# A helical minibinder on a winged helix-turn-helix domain

The surface in question belongs to a bacterial winged helix-turn-helix domain-containing protein. It combines helices rich in basic side chains with a loop bearing aromatic ones. An 83-residue minibinder covers it with its first and third helices.

Target sequence: MGDSISGRITYKALTLDLEGYKVHVSDQIVDLTQREFELLKILLQNQGRVLSRQTLLNRVWSYDFYGDERIVDTHIKNLRKKLGLDYVETIRGVGYRIDYEIEK

Starting binder sequence: SPPNGLSPAEIAEIEEMIAFLQKEFQGFLAHARKSKRKDIRRQMEALAAQLEEKLKNNPPDDATLDFVFKINDRAFELVKQLR

The two are predicted to dock like this:
Amino acid sequence: MGDSISGRITYKALTLDLEGYKVHVSDQIVDLTQREFELLKILLQNQGRVLSRQTLLNRVWSYDFYGDERIVDTHIKNLRKKLGLDYVETIRGVGYRIDYEIEK
Amino acid sequence: SPPNGLSPAEIAEIEEMIAFLQKEFQGFLAHARKSKRKDIRRQMEALAAQLEEKLKNNPPDDATLDFVFKINDRAFELVKQLR
């Protein structure tokens, strides 16, 4: 269900409420930080595309972020741990992806 | 095995993540300290005190790690206000 006013993204067991900044895995709310939420959102909004660490850094931390790019890796690791799901794929040497949902 | 049934490998992983987040936090703190925004500096110093207190009094477990992530996230939001 994706109502642009309520702003929802659904993907397999995940439901993201973009207006409320809430995430459910199935029917259970998961407490994400704002960075973790933004990472999940951009990956879901770009299903099938591999997003580089630099792209994720620029979009989630901003273009002016001065710091170690590995902050992305650290947050992805914690995001996976909190979700208990394997939807976020590591593409070695390139970045991260949530793949297309199985259509049929 | 202490603490709280975590394996030595799990504890080491949590410790490594905390150390990384502390390094990032120190960068945010340094940035805030250079700012003329007294309100931001005060909030960042309060976060530093909370982080120090938490790590001094708690083992490197999942709850502590979650707290450190939350502090790091809040610190980043404060730095964003400095542009």

Every structure and outcome here comes from computation, and no affinity has been measured. Each variant is built on the best design so far, called the working design, and compared with it. Mutated residues always belong to the binder.

## Helix 3 near the target's Trp61 and Lys82

With aspartate in place of Glu24 and leucine in place of Phe76, the binder is predicted to match the working design. On helix 1, the shorter acid still touches target Ile71 but no longer crowds the like-charged Asp68. On helix 3, leucine keeps target Arg35 and Trp61 and trades Phe65 for Tyr63. Gains and losses may cancel, and neither mutation is kept.

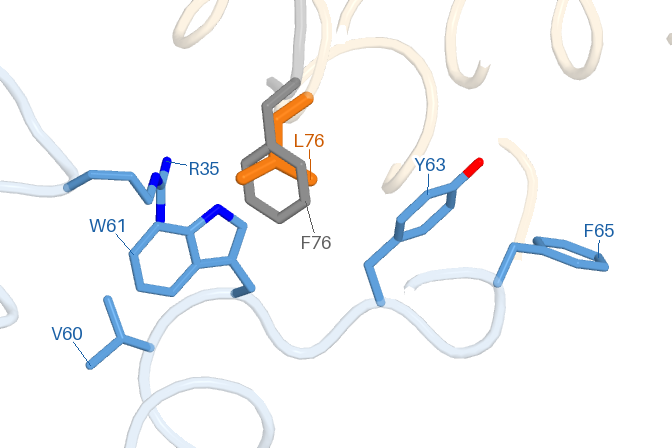
Leucine in place of Phe76 near Arg35, Trp61, Tyr63 and Phe65, with the old side chain gray, the new one orange and target residues blue. Each close-up shows one of several predicted models, with close polar atoms joined by dashes; the text goes by what most predictions agree on, which may be fewer bonds.

Carrying serine in place of Lys56, leucine in place of Phe76 and aspartate in place of Glu77, the binder is predicted to be weaker. Position 56, on helix 2, has no steady target contact either way. Leucine loses target Phe65, while the shortened acid gives up a hydrogen bond to Gln34 and a salt bridge to Arg35. Either loss could contribute.

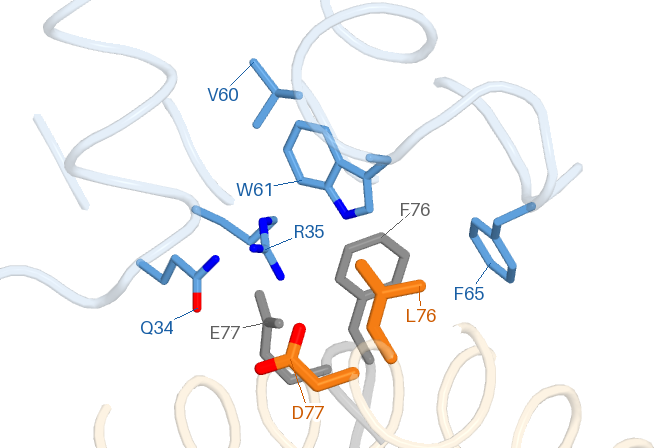
Leucine in place of Phe76 and aspartate in place of Glu77, with target Gln34, Arg35, Trp61 and Phe65.

Were the binder to take on asparagine in place of Asp66, the expected result would be improved binding. This helix 3 aspartate forms a salt bridge with target Lys82, whereas the neutral amide only grazes Lys82 and Asn78. The contacts do not explain the gain. Asn66 enters the working design.

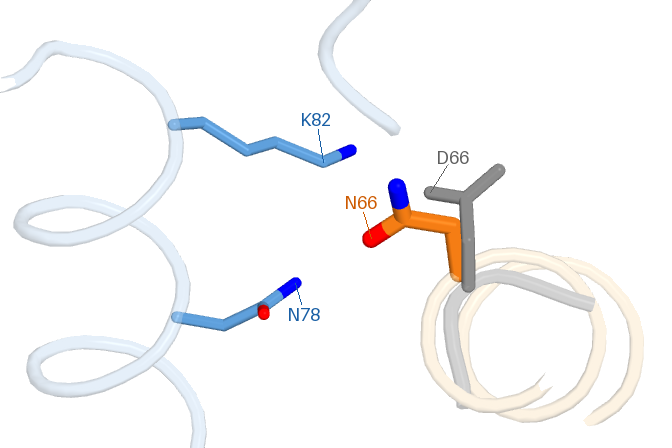
Asparagine in place of Asp66, with target Asn78 and Lys82.

## Helix 3 along the target's Thr74 and His75

The next variant has aspartate in place of Glu24, tryptophan in place of Phe69 and isoleucine in place of Phe76, and is predicted to impair binding severely. Phe69, on helix 3, normally lies against target Thr74, His75 and Asn78. Tryptophan may be too bulky there, but no reliable complex emerges, and the mutations cannot be judged separately.

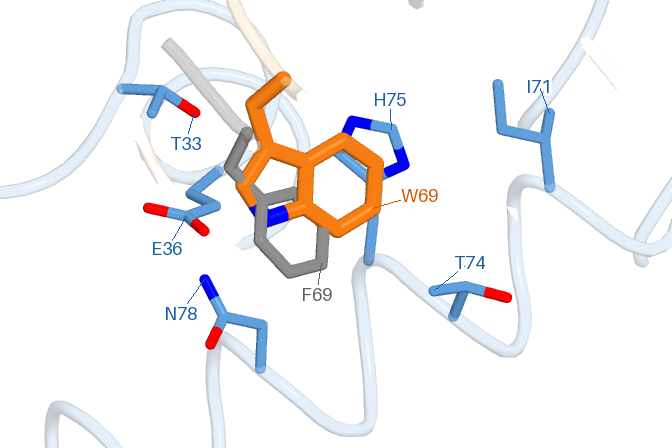
Tryptophan in place of Phe69, with target Thr74, His75 and Asn78.

Against the target, the variant with only leucine in place of Phe76 performs worse in the prediction. Leucine still meets target Arg35 and Trp61 but loses Phe65, and new hydrogen bonds from binder Asn66 and Lys80 do not compensate. A broad ring probably fits this aromatic corner better than a smaller branched chain.

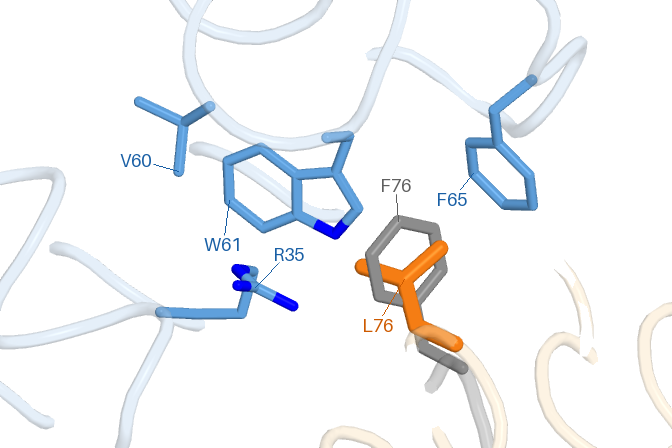
Leucine in place of Phe76, with target Arg35, Val60, Trp61 and Phe65.

If we introduce histidine in place of Asn66, we see essentially steady predicted binding. The ring packs against target Asp31 and Lys82 and hydrogen-bonds to both, while binder Glu24 slips off target Ile71. The added contacts bring no net advantage, and Asn66 stays.

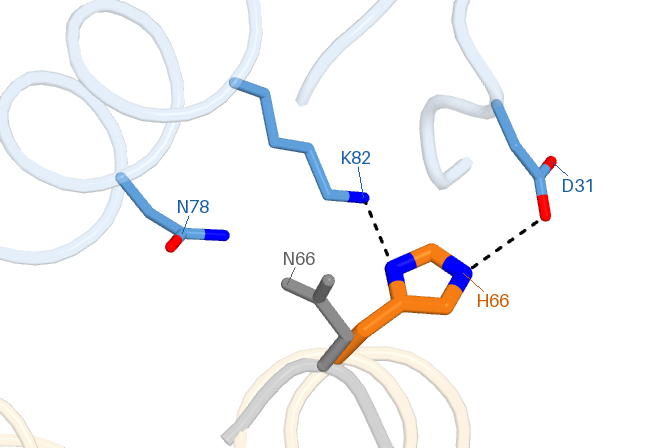
Histidine in place of Asn66, with target Asp31, Asn78 and Lys82.

With glutamine in place of Phe69, the binder is predicted to fall far below the working design. No dependable docking remains. This lone mutation replaces a flat, nonpolar ring with a flexible amide, which suggests that the ring's packing on target Thr74, His75 and Asn78 anchors the interface.

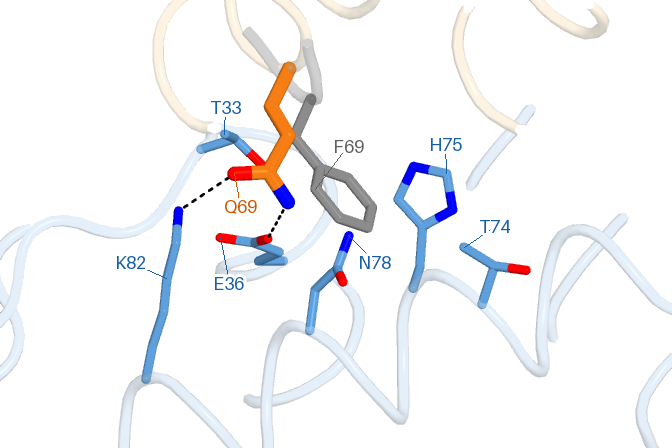
Glutamine in place of Phe69, with target Thr74, His75 and Asn78.

Carrying glutamate in place of Ala63 and tyrosine in place of Phe76, the binder probably has lower predicted affinity. Position 63, on helix 3, stays clear of the target. Tyrosine preserves the ring's packing and adds a hydrogen bond to target Ser62, but binder Phe28 loses target Phe65. The hydroxyl may disturb the loop, though its effect is not isolated.

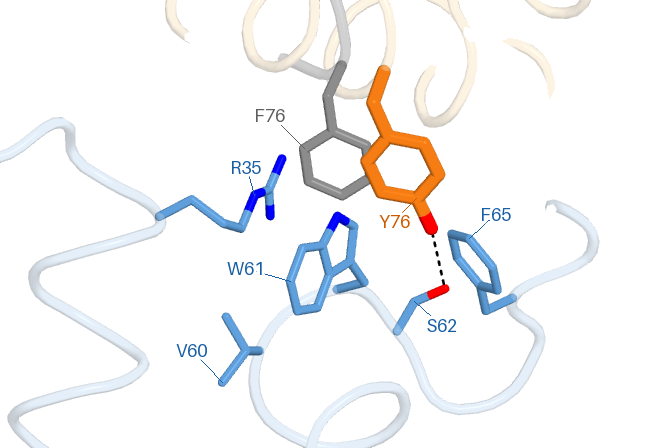
Tyrosine in place of Phe76, with target Arg35, Trp61, Ser62 and Phe65.

Were the binder to take on histidine in place of Glu13 and leucine in place of Phe69, a large loss of binding would be expected. No trustworthy arrangement is found. Glu13, on helix 1, only brushes target Lys77 beforehand, so losing the ring against Thr74 and His75 is the likelier cause.

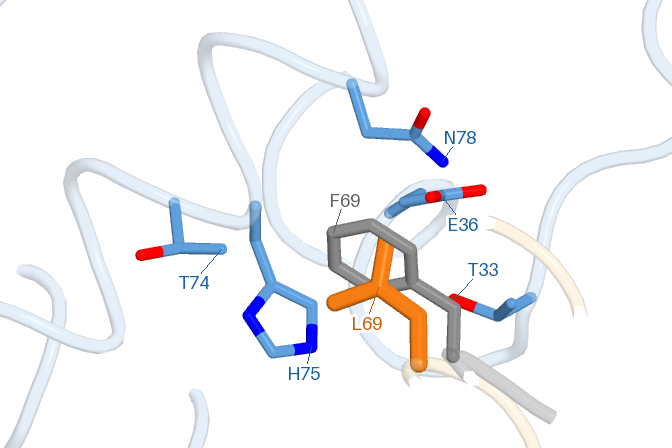
Leucine in place of Phe69, with target Thr74, His75 and Asn78.

## Helix 1 and the surroundings of the target's Arg35

Modeled here are isoleucine in place of Phe20 and threonine in place of Asn72, which together appear to enhance binding. On helix 1, isoleucine keeps target Arg70 and Ile71 while releasing Asp68 and Thr74. On helix 3, where asparagine hardly reaches Ile71, threonine hydrogen-bonds to target Arg35 through both side chain and backbone.

Binder Glu16 now pairs with target Arg70, and binder Glu24 gains a salt bridge to Arg35 and a hydrogen bond to Trp61, although binder Glu77 loses its bridge to Arg35. The smaller residue at position 20 may let this polar network form. Both mutations are carried forward.

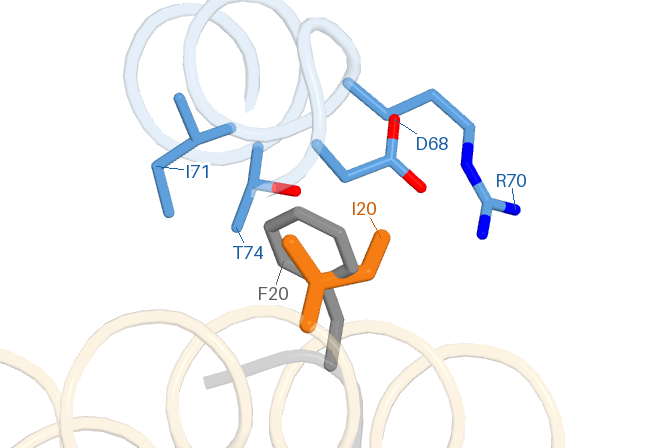
Isoleucine in place of Phe20, with target Asp68, Arg70, Ile71 and Thr74.

The variant with asparagine in place of Pro2, arginine in place of His31 and tyrosine in place of Phe76 fares worse in the prediction. Position 2 lies in a loop without steady target contact. On helix 1, arginine exchanges histidine's packing and hydrogen bond with target Tyr66 for a salt bridge to Asp64. Tyrosine adds a hydrogen bond to the backbone of target Val60, but again these new polar contacts do not yield a gain.

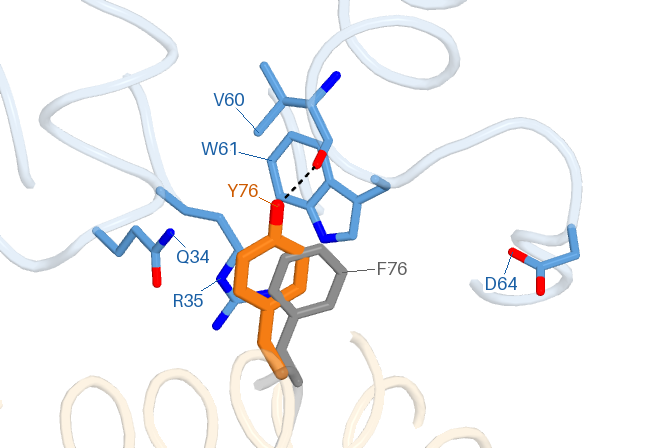
Tyrosine in place of Phe76, with target Arg35, Val60 and Trp61.

If we introduce glutamine in place of Glu24, valine in place of Thr72 and methionine in place of Phe76, looser binding is predicted. Glutamine keeps target Ile71 but loses the links to Arg35 and Trp61. Valine, shaped like threonine but lacking its hydroxyl, makes no steady contact. Methionine retains the ring's packing partners, so the dismantled polar network is a plausible cause.

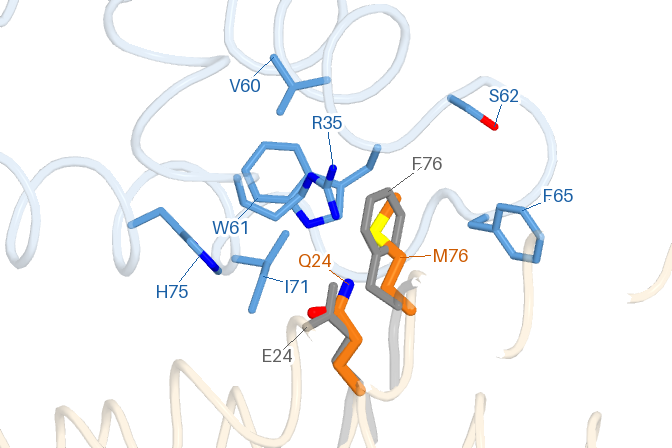
Glutamine in place of Glu24 and methionine in place of Phe76, with target Arg35, Trp61 and Ile71.

With leucine in place of Glu16, methionine in place of Ile20 and tryptophan in place of Phe69, the binder is predicted to underperform badly. The mutations remove the acid paired with target Arg70, change the packing residue beside Ile71 and enlarge the ring against His75. Without a credible complex, their shares of the loss are unknown.

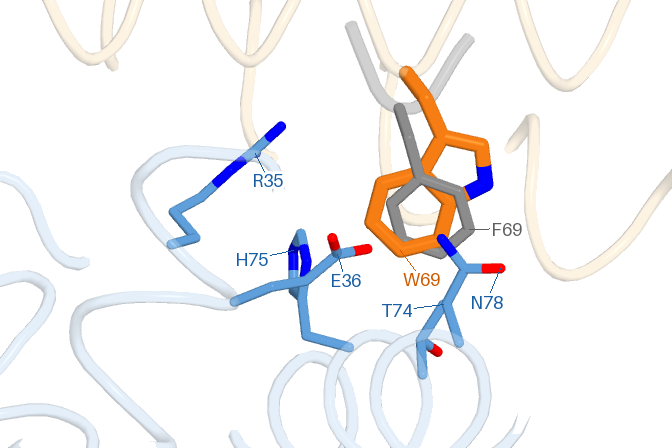
Tryptophan in place of Phe69, with target Thr74, His75 and Asn78.

Carrying valine in place of Glu24, serine in place of Gly27 and leucine in place of Phe76, the binder is expected to be far weaker. Valine touches target Ile71 but cannot form polar bonds to Arg35 or Trp61, and binder Thr72 loses its backbone bond to Arg35. Position 27, on helix 1, only skims the target loop either way. Leucine keeps Arg35 and Trp61, though it is already unfavorable alone in an earlier background.

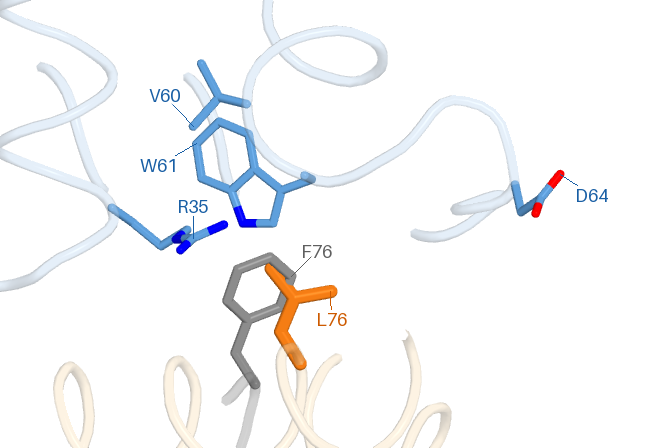
Leucine in place of Phe76, with target Arg35, Val60 and Trp61.

## The target's His75 face and its flanks

Were the binder to take on leucine in place of Phe69, proline in place of Thr72 and alanine in place of Val79, predicted binding would drop sharply. Leucine loses target Thr74. Proline forfeits the hydrogen bonds to Arg35 and may distort helix 3, while position 79 shifts from target Asp64 to Phe65. The salt bridges of binder Glu16 and Glu24 also vanish, suggesting widespread disruption.

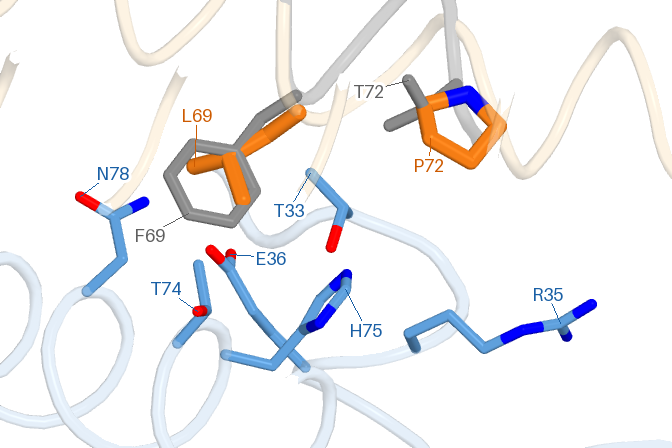
Leucine in place of Phe69 and proline in place of Thr72, with target Arg35, Thr74, His75 and Asn78.

This case models asparagine in place of Phe69 and tyrosine in place of Glu77, and the pair appears to impair binding. Asparagine hydrogen-bonds to target Glu36 but abandons Thr74, His75 and Asn78. Tyrosine keeps target Gln34 and also rests on Arg35. These additions apparently cannot replace the ring at position 69.

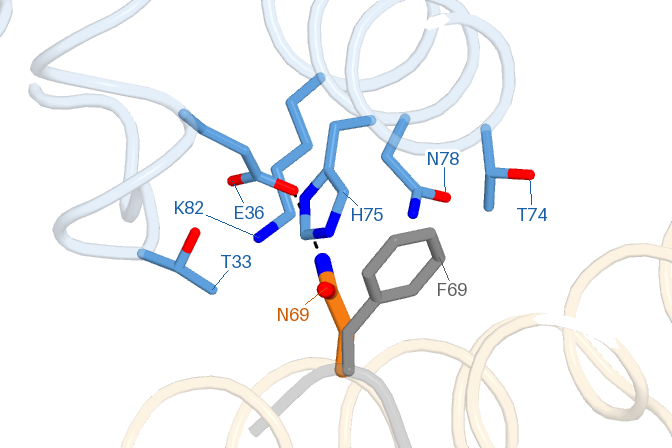
Asparagine in place of Phe69, with target Glu36, Thr74, His75 and Asn78.

Against the target, the variant with tryptophan in place of Leu21 and aspartate in place of Thr72 is computed to perform much worse. On helix 1, tryptophan keeps target Ile71 and Thr74, hydrogen-bonds to the latter and reaches Asn78. Aspartate converts the hydrogen bonds to Arg35 into a salt bridge. However, binder Phe69 loses target Thr74 and Asn78, perhaps displaced by the indole, and binder Asp62 loses target Lys81.

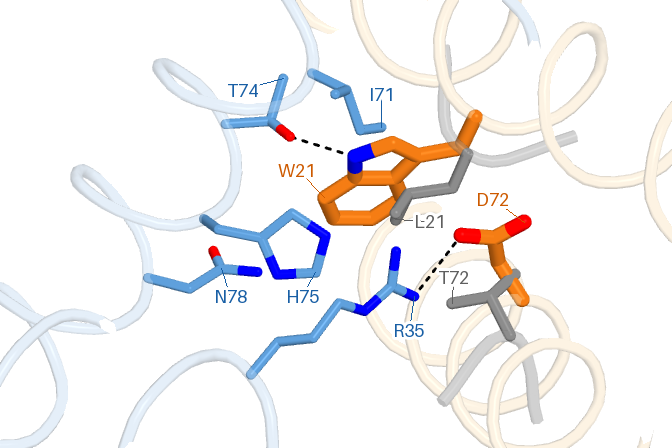
Tryptophan in place of Leu21 and aspartate in place of Thr72, with target Arg35, Ile71, Thr74 and Asn78.

If we introduce isoleucine in place of Phe28, phenylalanine in place of Asp62 and aspartate in place of Asn66, tighter binding is predicted. On helix 1, position 28 moves from target Tyr66 to Tyr63 and Phe65, and binder Glu24 gains a hydrogen bond to Tyr63. On helix 3, Phe62 packs against target Lys81 instead of pairing with its charge, and the restored Asp66 only grazes Lys82. A better fit to the loop may contribute, but no mutation is isolated. All are kept.

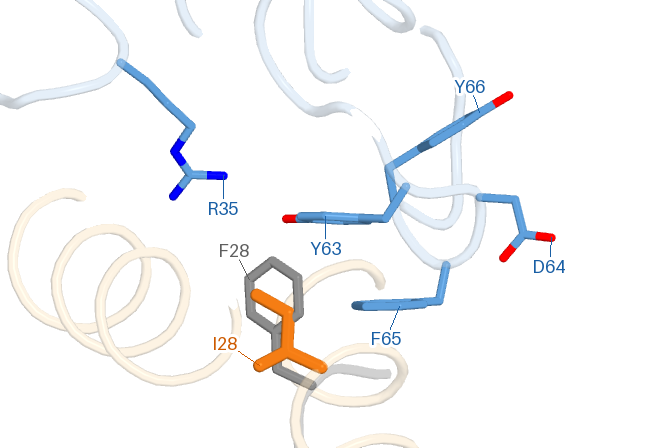
Isoleucine in place of Phe28, with target Tyr63, Phe65 and Tyr66.

## The interface as a whole

This last variant is the best overall, with a confidently modeled interface and far better predicted binding than the start. It differs from the starting binder by Ile20, Ile28, Phe62 and Thr72.

Final binder sequence: SPPNGLSPAEIAEIEEMIAILQKEFQGILAHARKSKRKDIRRQMEALAAQLEEKLKNNPPDFATLDFVFKITDRAFELVKQLR

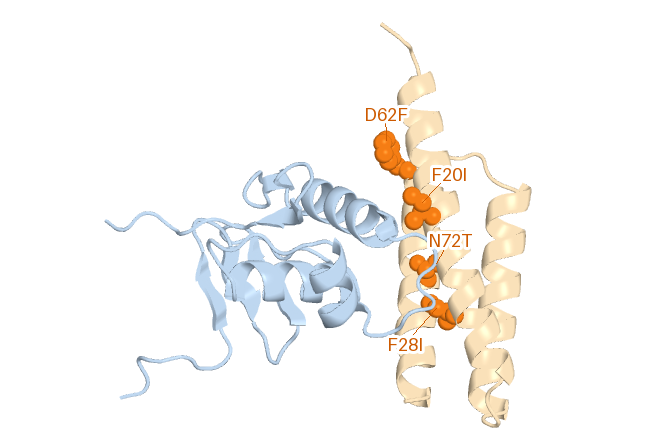
The final complex, with the target pale blue, the binder pale orange and side chains that differ from the start as orange spheres.

The predictions favor phenylalanine at binder position 69, against target Thr74, His75 and Asn78, and at 76, against Arg35 and Trp61. Every variant replacing Phe69 loses ground, and none replacing Phe76 gains any. On helix 1, they favor medium-sized aliphatic residues at 20, 21 and 28, against target Ile71 and the aromatic loop, though that evidence comes from combined mutations.

Around this packing, the favored design surrounds target Arg35 with Glu24, Thr72 and Asp73, and offers Glu13 and Glu16 to target Lys77 and Arg70. Position 66 is comparatively tolerant, and position 62 need not be acidic. The predictions argue against stripping polar partners from Arg35, putting proline in helix 3, crowding Phe69 with tryptophan at position 21, or giving up well-fitted packing for an extra hydrogen bond or salt bridge.